Mutating a nanobody against Pcc1

The target is the transcription factor Pcc1 from Oomycota: MTSSTTHPFECEICLTFPEEVDAQYVLQTLEVDDELQPDKIHRTLAVKGTELHVHFEATEIRLLRAAVSSFYDMGVLAARTLLEFKE

The starting nanobody, numbered sequentially along its chain: EVQLVESGGGLVQAGGSLRLSCAASGRGLRIHLVGWFRQAPGKERTFVARILWRGDSTYYADSVKGRFTISRDNAKNTVYLQMNSLKPEDTAIYYCAASAKLLGEPLGTYWGQGTQVTVSS

This is the structural model for those sequences.
Amino acid sequence: MTSSTTHPFECEICLTFPEEVDAQYVLQTLEVDDELQPDKIHRTLAVKGTELHVHFEATEIRLLRAAVSSFYDMGVLAARTLLEFKE
Amino acid sequence: EVQLVESGGGLVQAGGSLRLSCAASGRGLRIHLVGWFRQAPGKERTFVARILWRGDSTYYADSVKGRFTISRDNAKNTVYLQMNSLKPEDTAIYYCAASAKLLGEPLGTYWGQGTQVTVSS
């Protein structure tokens, strides 16, 4: 992970789920629309146990803010789906 | 439009086996999670098993662990439920459901019409 003068705006997010499969599901749904522009915004996703770790870095604060907002919007949809696929 | 079609149901003696299939189709369909559910007469629909579309992550209801196996064939957009050591209590309509994204649409949940499994004692 690099934080350089070209990507000075950063954000770290950690979401915790009941099971590892839930975290993996959310990670996979977020990867489907990999439309990130690597020269302007970079997103790293990793599952560690039941936690989804997300790192954003961007050239502009507006891009960072939009990426974080979109992440939560998509995350809510994925979480609602998980409720349908459980006992 | 997303379509899920279950097949492989039927009548089987207790102790027997059946393999259910759930074939998914839709233009630009990207599947993330597939689950099997079942509904016995007069009862609520209950979870049976689920599988992530990528990786080997599966999860089973306690009542079917060790007897049922969920698997997938990504090339055919198909999920299977291998049901072994069947009991009369397994008698139900079996439904598949998928969490999937259709091109240009938000993430959604889609259900098949069901296939009947009847286990005679």
């Amino acid at each position: 992970m690099t934080s350089s003068t070209t990507h000075p705006f950063e954000c770290e997010i950690c979401l915790t789920f009941p099971e590892e499969v839930d975290a993996q599901y959310v990670l996979q749904t977020l990867e489907v629309d990999d439309e990130l522009q690597p020269d302007k915004i970079h997103r790293t996703l990793a599952v560690k146990g039941t936690e989804l770790h997300v790192h954003f870095e961007a050239t502009e604060i507006r891009l960072l803010r939009a990426a974080v907002s979109s992440f939560y919007d998509m995350g809510v949809l994925a979480a609602r789906t998980l409720l349908e696929f459980k006992e | 439009e997303v379509q899920l079609v279950e097949s492989g149901g039927g009548l089987v003696q207790a102790g027997g086996s059946l393999r259910l299939s759930c074939a998914a189709s839709g233009r630009g369909l990207r599947i993330h999670l597939v689950g099997w559910f079942r509904q016995a007469p007069g009862k609520e629909r209950t979870f049976v098993a689920r599988i992530l579309w990528r990786g080997d992550s599966t999860y089973y209801a306690d009542s079917v662990k060790g007897r049922f196996t969920i698997s997938r064939d990504n090339a055919k957009n198909t999920v299977y439920l291998q049901m072994n050591s069947l009991k009369p209590e397994d008698t139900a309509i079996y439904y598949c459901a998928a969490s999937a994204k259709l091109l240009g649409e938000p993430l959604g949940t889609y259900w098949g019409q069901g296939t009947q499994v009847t286990v005679s004692s």

All structures and outcomes described here are computed predictions that have not been checked by experiment.

The first round makes three nanobody mutations, R30→Y and H32→F in CDR1 and T109→V in CDR3. R30 grazes target V32, H32 lies against target Y25, T29 and V32, and T109 hydrogen-bonds to target E84 while resting on F85. The variant is far superior by the score and becomes the current lead. Y30 settles onto target V32, F32 adds Q28 to the histidine's contacts, and V109 gives up the hydrogen bond but keeps F85. Nanobody L33 also reaches target L82. Better burial of nonpolar surface is the likely reason, though no single mutation can take the credit.

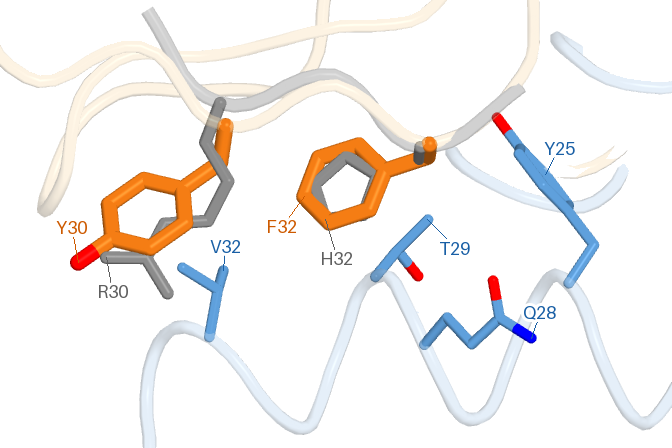
H32→F and R30→Y beside target Y25, Q28, T29 and V32, with old side chains gray, new ones orange and target residues blue. The close-ups each come from a single predicted structure, whose polar contacts are dashed; the discussion ignores those that don't recur across predictions.

Round two tries Y30→R, R54→E in CDR2 and L103→Y in CDR3. Y30 rests on target V32, which L103 only brushes, while R54 contacts target Q28 and forms a salt bridge with E31. The score is essentially unchanged, so the current lead stays. R30 still meets V32, E54 keeps Q28 without the salt bridge, and Y103 finds no lasting partner. Unless the effects cancel, neither the tyrosine at 30 nor that salt bridge seems essential.

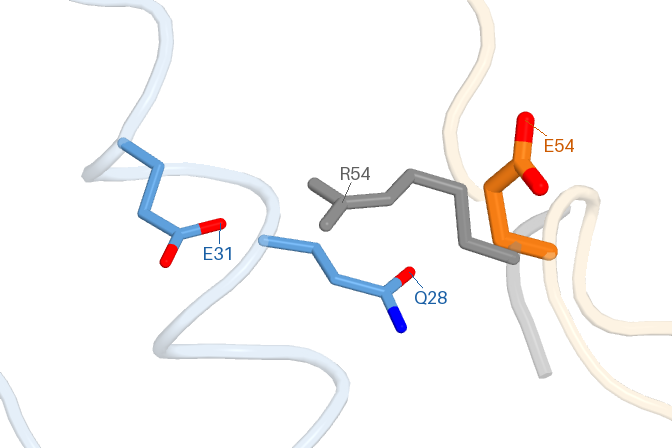
R54→E with target Q28 and E31.

Round three combines L52→F and R54→N in CDR2 with S99→L in CDR3. L52 sits on target V21 and Y25, R54 engages Q28 and E31, and S99 touches and hydrogen-bonds to Y25. By the score, the result is far inferior. No reliable pose emerges, so there are no new contacts to read. Two side chains next to target Y25 grow at once, making crowding a reasonable guess.

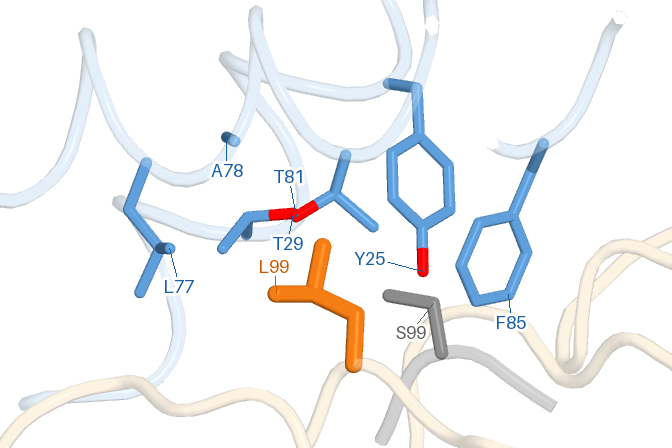
S99→L among target Y25, T29, L77, A78, T81 and F85.

Round four changes the same positions with L52→I, R54→W and S99→M, again replacing residues that meet target V21, Y25, Q28 and E31. This variant is also far inferior by the score, and its placement is uncertain. Both rounds put a larger side chain at nanobody position 99, which suggests little room there, although neither isolates that change.

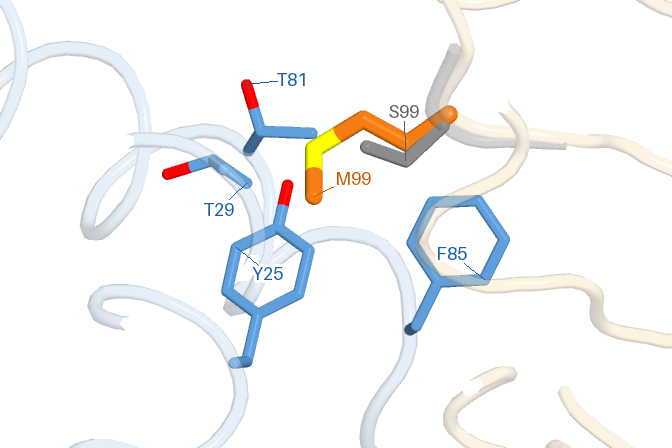
S99→M, overlaid on the earlier design's pose, with target Y25, T29, T81 and F85.

Round five makes one mutation, F32→Q, where the phenylalanine covers target Y25, Q28, T29 and V32. The score marks it as far inferior, and the model cannot dock it with confidence. Glutamine is flexible and polar, so it probably cannot replace a flat ring lying along this helix. The histidine in the starting design at least offered a ring.

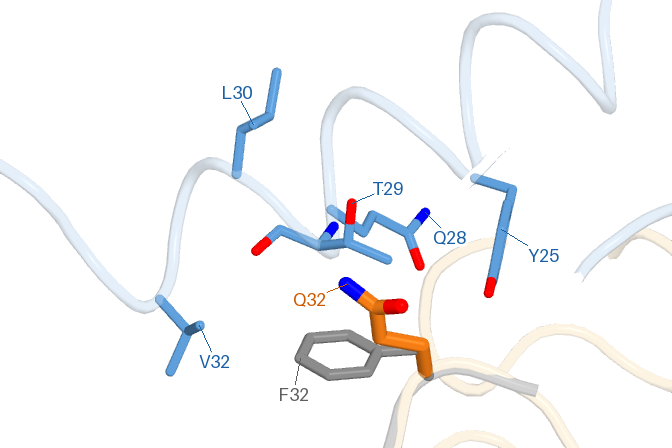
F32→Q, overlaid on the earlier design's pose, with target Y25, Q28, T29, L30 and V32.

In round six, L107→K alters a CDR3 leucine nestled among target T29, L77, A78 and T81. The lysine variant proves far inferior by the score and has no dependable pose. These neighbors are uncharged and offer mostly nonpolar surface, so a lysine would presumably have to bury an unpaired charge or leave the site empty.

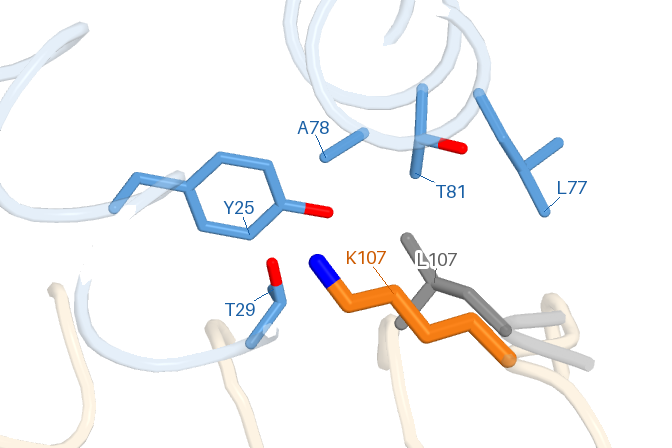
L107→K, overlaid on the earlier design's pose, with target Y25, T29, L77, A78 and T81.

Round seven brings L33→I in CDR1 with R50→H and R54→K in CDR2. L33 contacts target Y25, L82 and F85, R50 leans on F85, and R54 meets Q28 and E31. The combination comes out far inferior by the score, again without a trustworthy placement. Earlier branching at 33 or shorter reach at 50 could disturb the fit around target F85, but the causes cannot be separated.

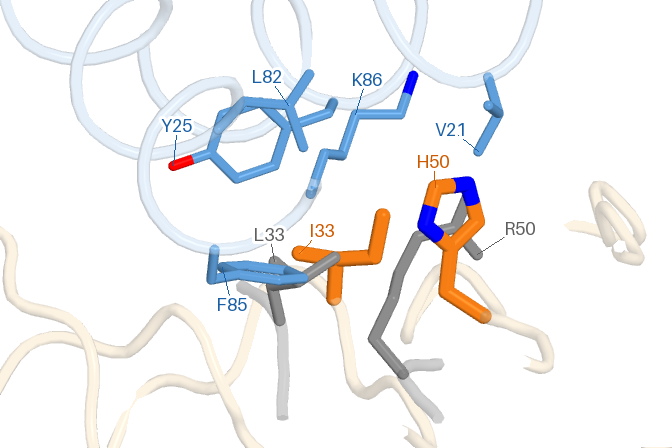
L33→I and R50→H near target V21, Y25, L82, F85 and K86.

Round eight introduces L52→M, R54→E and S99→A. The outgoing leucine touches target V21 and Y25, the arginine Q28 and E31, and the serine Y25. The variant is superior by the score, and all three mutations pass into the current lead. M52 retains V21 and Y25, E54 only skims Q28, and A99 rests on both Y25 and F85, while nanobody L33 loses target L82. A salt bridge and a hydrogen bond are gone, so the gain plausibly comes from a better nonpolar fit around target Y25.

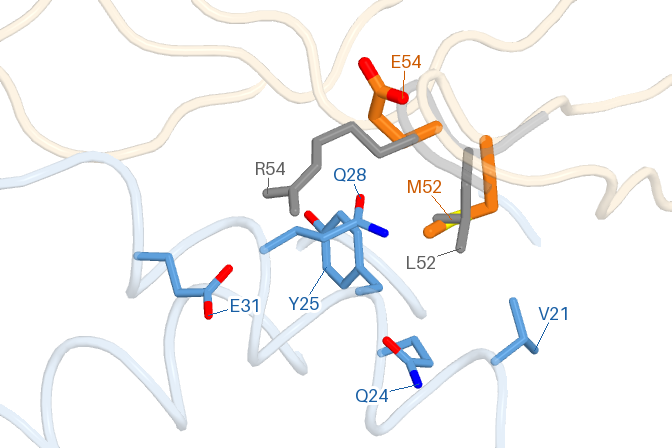
L52→M and R54→E with target V21, Q24, Y25, Q28 and E31.

Round nine tests Y30→F, Y59→F in CDR2 and L107→K. Y30 lies on target V32, Y59 on K86, and L107 among T29, L77, A78 and T81. By the score this is far inferior. Both phenylalanines keep their partners, but K107 abandons L77, A78 and T81, forming a salt bridge with target D33 and a hydrogen bond to the T29 backbone. Nanobody A99 and V109 lose contacts too. Given round six, lysine is the main suspect, and its polar bonds apparently do not repay the lost packing.

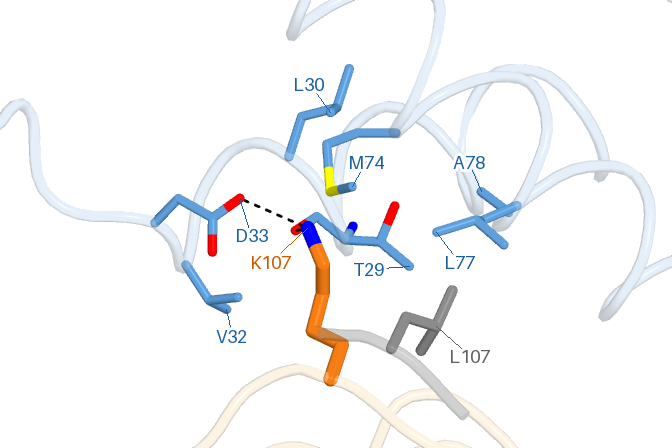
L107→K with target T29, L30, V32, D33, M74, L77 and A78.

Round ten applies G35→V, M52→Q and V109→L. G35, in CDR1, is just within reach of target F85, M52 covers V21 and Y25, and V109 contacts T81 and F85. The outcome is far inferior by the score, with no convincing pose. Added bulk beside target F85 could be responsible, as could a polar amide on the nonpolar patch under position 52.

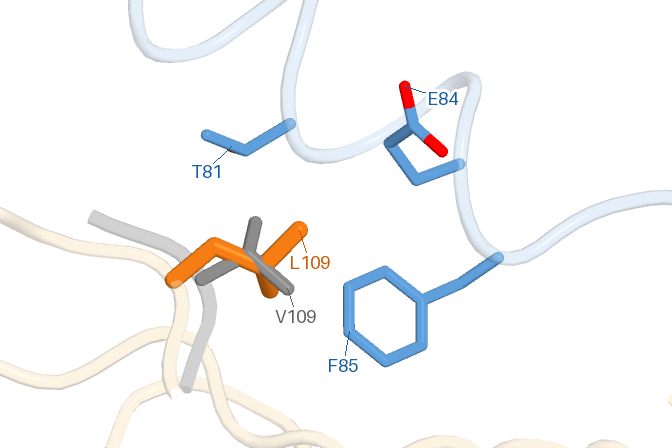
V109→L, overlaid on the earlier design's pose, with target T81, E84 and F85.

Round eleven makes L33→A, E54→Y and L107→M. L33 sits against target Y25 and F85, E54 grazes Q28, and L107 occupies its site by T29, L77, A78 and T81. The score puts the variant far below the current lead. A33 loses Y25, M107 loses L77, and Y54 makes only glancing contacts. Nanobody F32 also comes off target Y25, and framework residues F37 and F47 come off F85. Shrinking position 33 may loosen the whole aromatic cluster, though the other mutations could contribute.

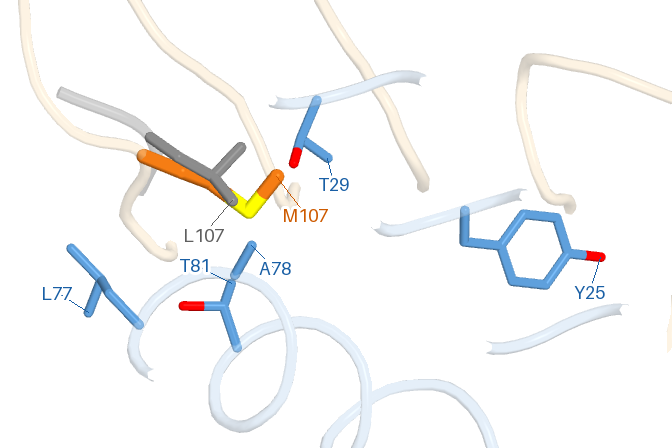
L107→M with target Y25, T29, L77, A78 and T81.

Round twelve tries M52→I alone, replacing the methionine on target V21 and Y25. It is neither superior nor inferior by the score, and methionine stays. I52 keeps Y25 but not V21, and nanobody A99 loses its contacts, at no evident cost. This tolerance makes isoleucine an unlikely sole cause of the result in round four.

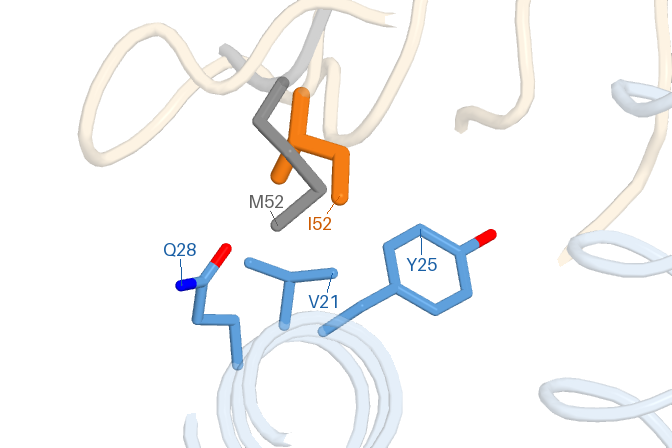
M52→I with target V21, Y25 and Q28.

Round thirteen restores the original residue with M52→L, at that same contact with target V21 and Y25. Leucine is inferior by the score, which suggests that methionine supplied part of the gain in round eight. L52 now touches only Y25. Isoleucine also lost V21 without penalty, so the contacts do not explain the difference.

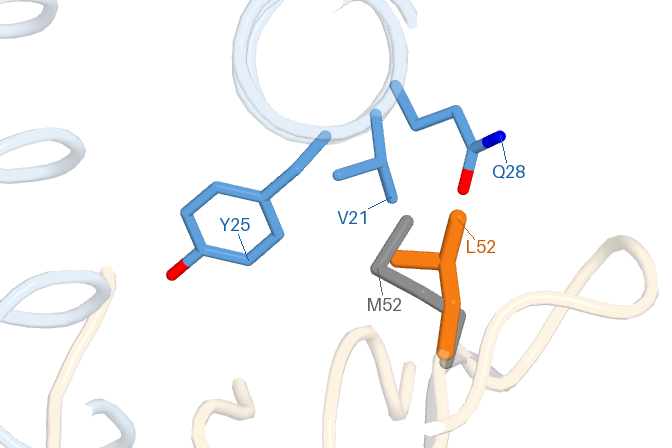
M52→L with target V21, Y25 and Q28.

Round fourteen puts L107→F into the site lined by target T29, L77, A78 and T81. The score finds it inferior. The ring keeps all of those neighbors and adds target Y25 and M74, but nanobody A99 loses F85. Phenylalanine may be too large to fit without displacing the rest of CDR3. Touching more of the target does not by itself improve a design.

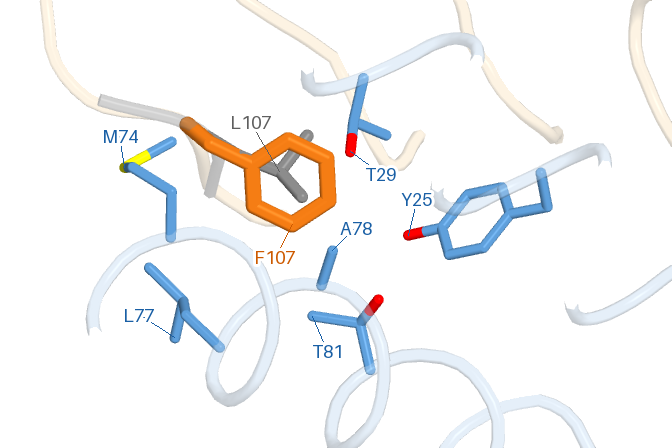
L107→F with target Y25, T29, M74, L77, A78 and T81.

Round fifteen makes A97→V at the base of CDR3, where the alanine meets target F85. This mutation is inferior by the score. V97 still touches F85 and gains no other partner, so the contacts offer no clear explanation. The extra methyl groups may crowd a space that alanine already fills.

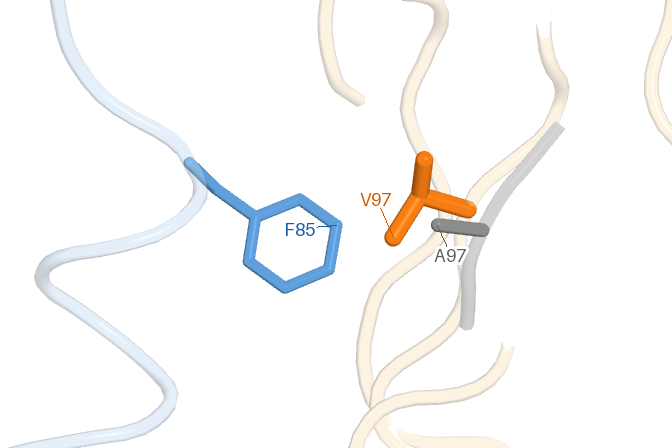
A97→V beside target F85.

Round sixteen combines S57→Y in CDR2 with K101→Y and V109→I in CDR3. S57 touches target V21, K101 lies on V32 and pairs with D33, and V109 rests on T81 and F85. The score is about level, and the current lead is kept. Y57 adds target Q24 and a hydrogen bond to E20, Y101 trades the salt bridge for packing and a backbone hydrogen bond at T29, and I109 adds E84. These positions seem fairly tolerant, although gains and losses could be offsetting each other.

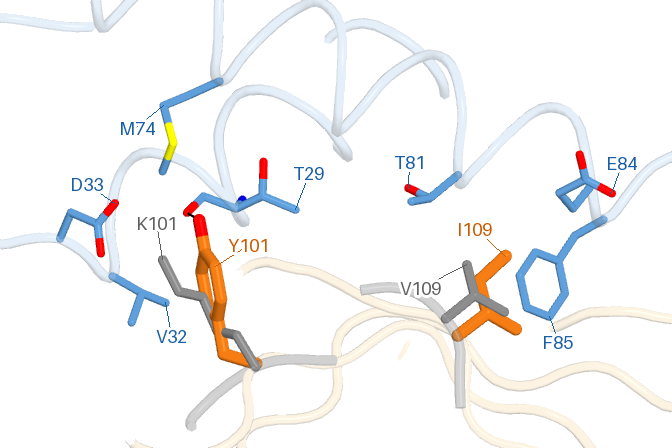
K101→Y and V109→I with target T29, V32, D33, M74, T81, E84 and F85.

In round seventeen, L33→F replaces the leucine that touches target Y25 and F85. Phenylalanine is superior by the score and joins the current lead. It keeps both aromatic partners and extends to target V21 and L82, while nanobody M52 shifts from target Y25 toward Q24. The ring likely fills space between the two target helices that leucine left partly open, which also fits the thinner contacts of alanine here.

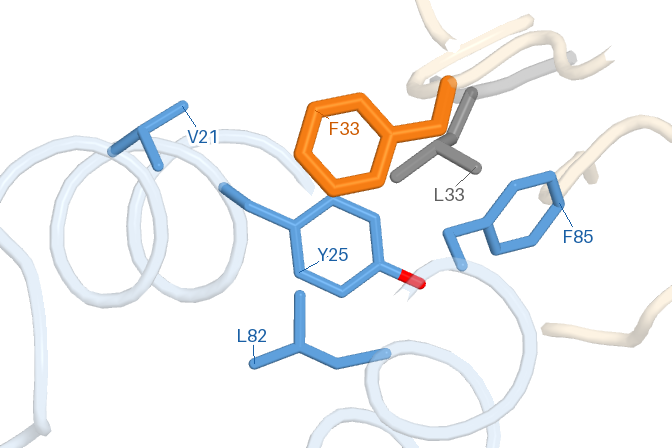
L33→F with target V21, Y25, L82 and F85.

Round eighteen makes R50→D with A98→L and G108→V in CDR3. R50 rests on target F85 and hydrogen-bonds to its backbone, close to the similarly charged K86. A98 grazes F85, and G108 grazes T81. The variant is far inferior by the score and cannot be placed reliably. Aspartate would remove the repulsion from K86 but probably cannot make arginine's contacts, and the two larger residues may strain CDR3. Any of these could be responsible.

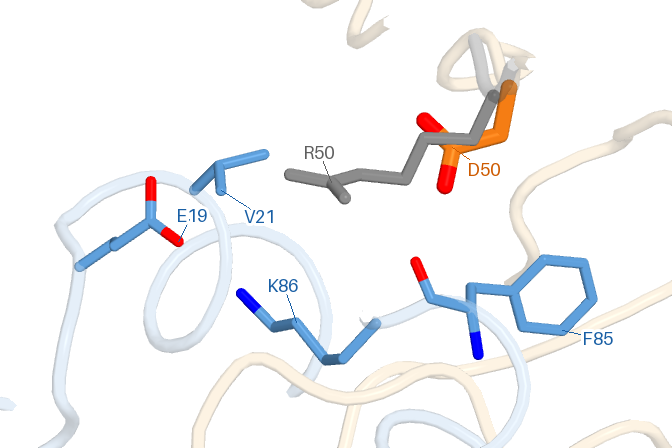
R50→D, overlaid on the earlier design's pose, with target E19, V21, F85 and K86.

The best design is the one from round seventeen, which is far superior to the start by the score and has a confidently predicted interface. It carries R30→Y, H32→F, L33→F, L52→M, R54→E, S99→A and T109→V.

Its sequence is: EVQLVESGGGLVQAGGSLRLSCAASGRGLYIFFVGWFRQAPGKERTFVARIMWEGDSTYYADSVKGRFTISRDNAKNTVYLQMNSLKPEDTAIYYCAAAAKLLGEPLGVYWGQGTQVTVSS

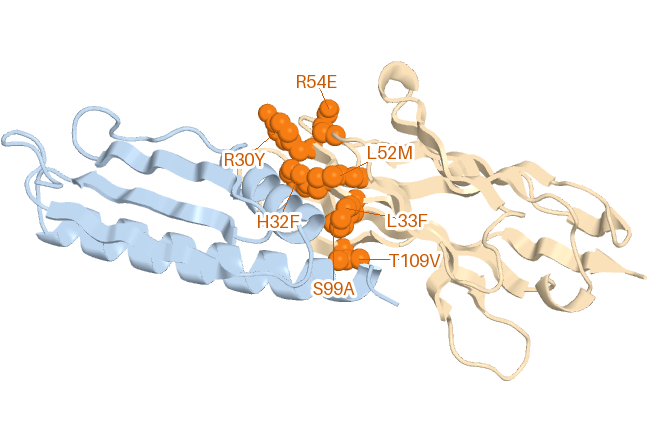
The whole final complex, with the target pale blue, the nanobody pale orange and side chains that differ from the start shown as orange spheres.

The predictions favor a nanobody that fits closely around target Y25 and F85 and covers the nonpolar helical surface beside them. The best-supported choices are phenylalanine at 32, along target Y25 to V32, phenylalanine at 33, between Y25 and F85, and leucine at 107, against T29, L77, A78 and T81. Position 52 does best with methionine or isoleucine, and 109 accommodates valine or isoleucine. Alanine suits 97 and appears to suit 99. Framework F37 and F47, together with R50, complete the surroundings of target F85, and both variants that replace R50 fare badly, though each has other mutations.

The predictions argue against glutamine at 32, a charge or a large ring at 107, and added bulk at 97. They also caution against enlarging 99 or shrinking 33, on evidence from combined mutations only. Salt bridges to target E31 and D33 look dispensable, and the modelled interface gains most when each nonpolar side chain matches the space available to it.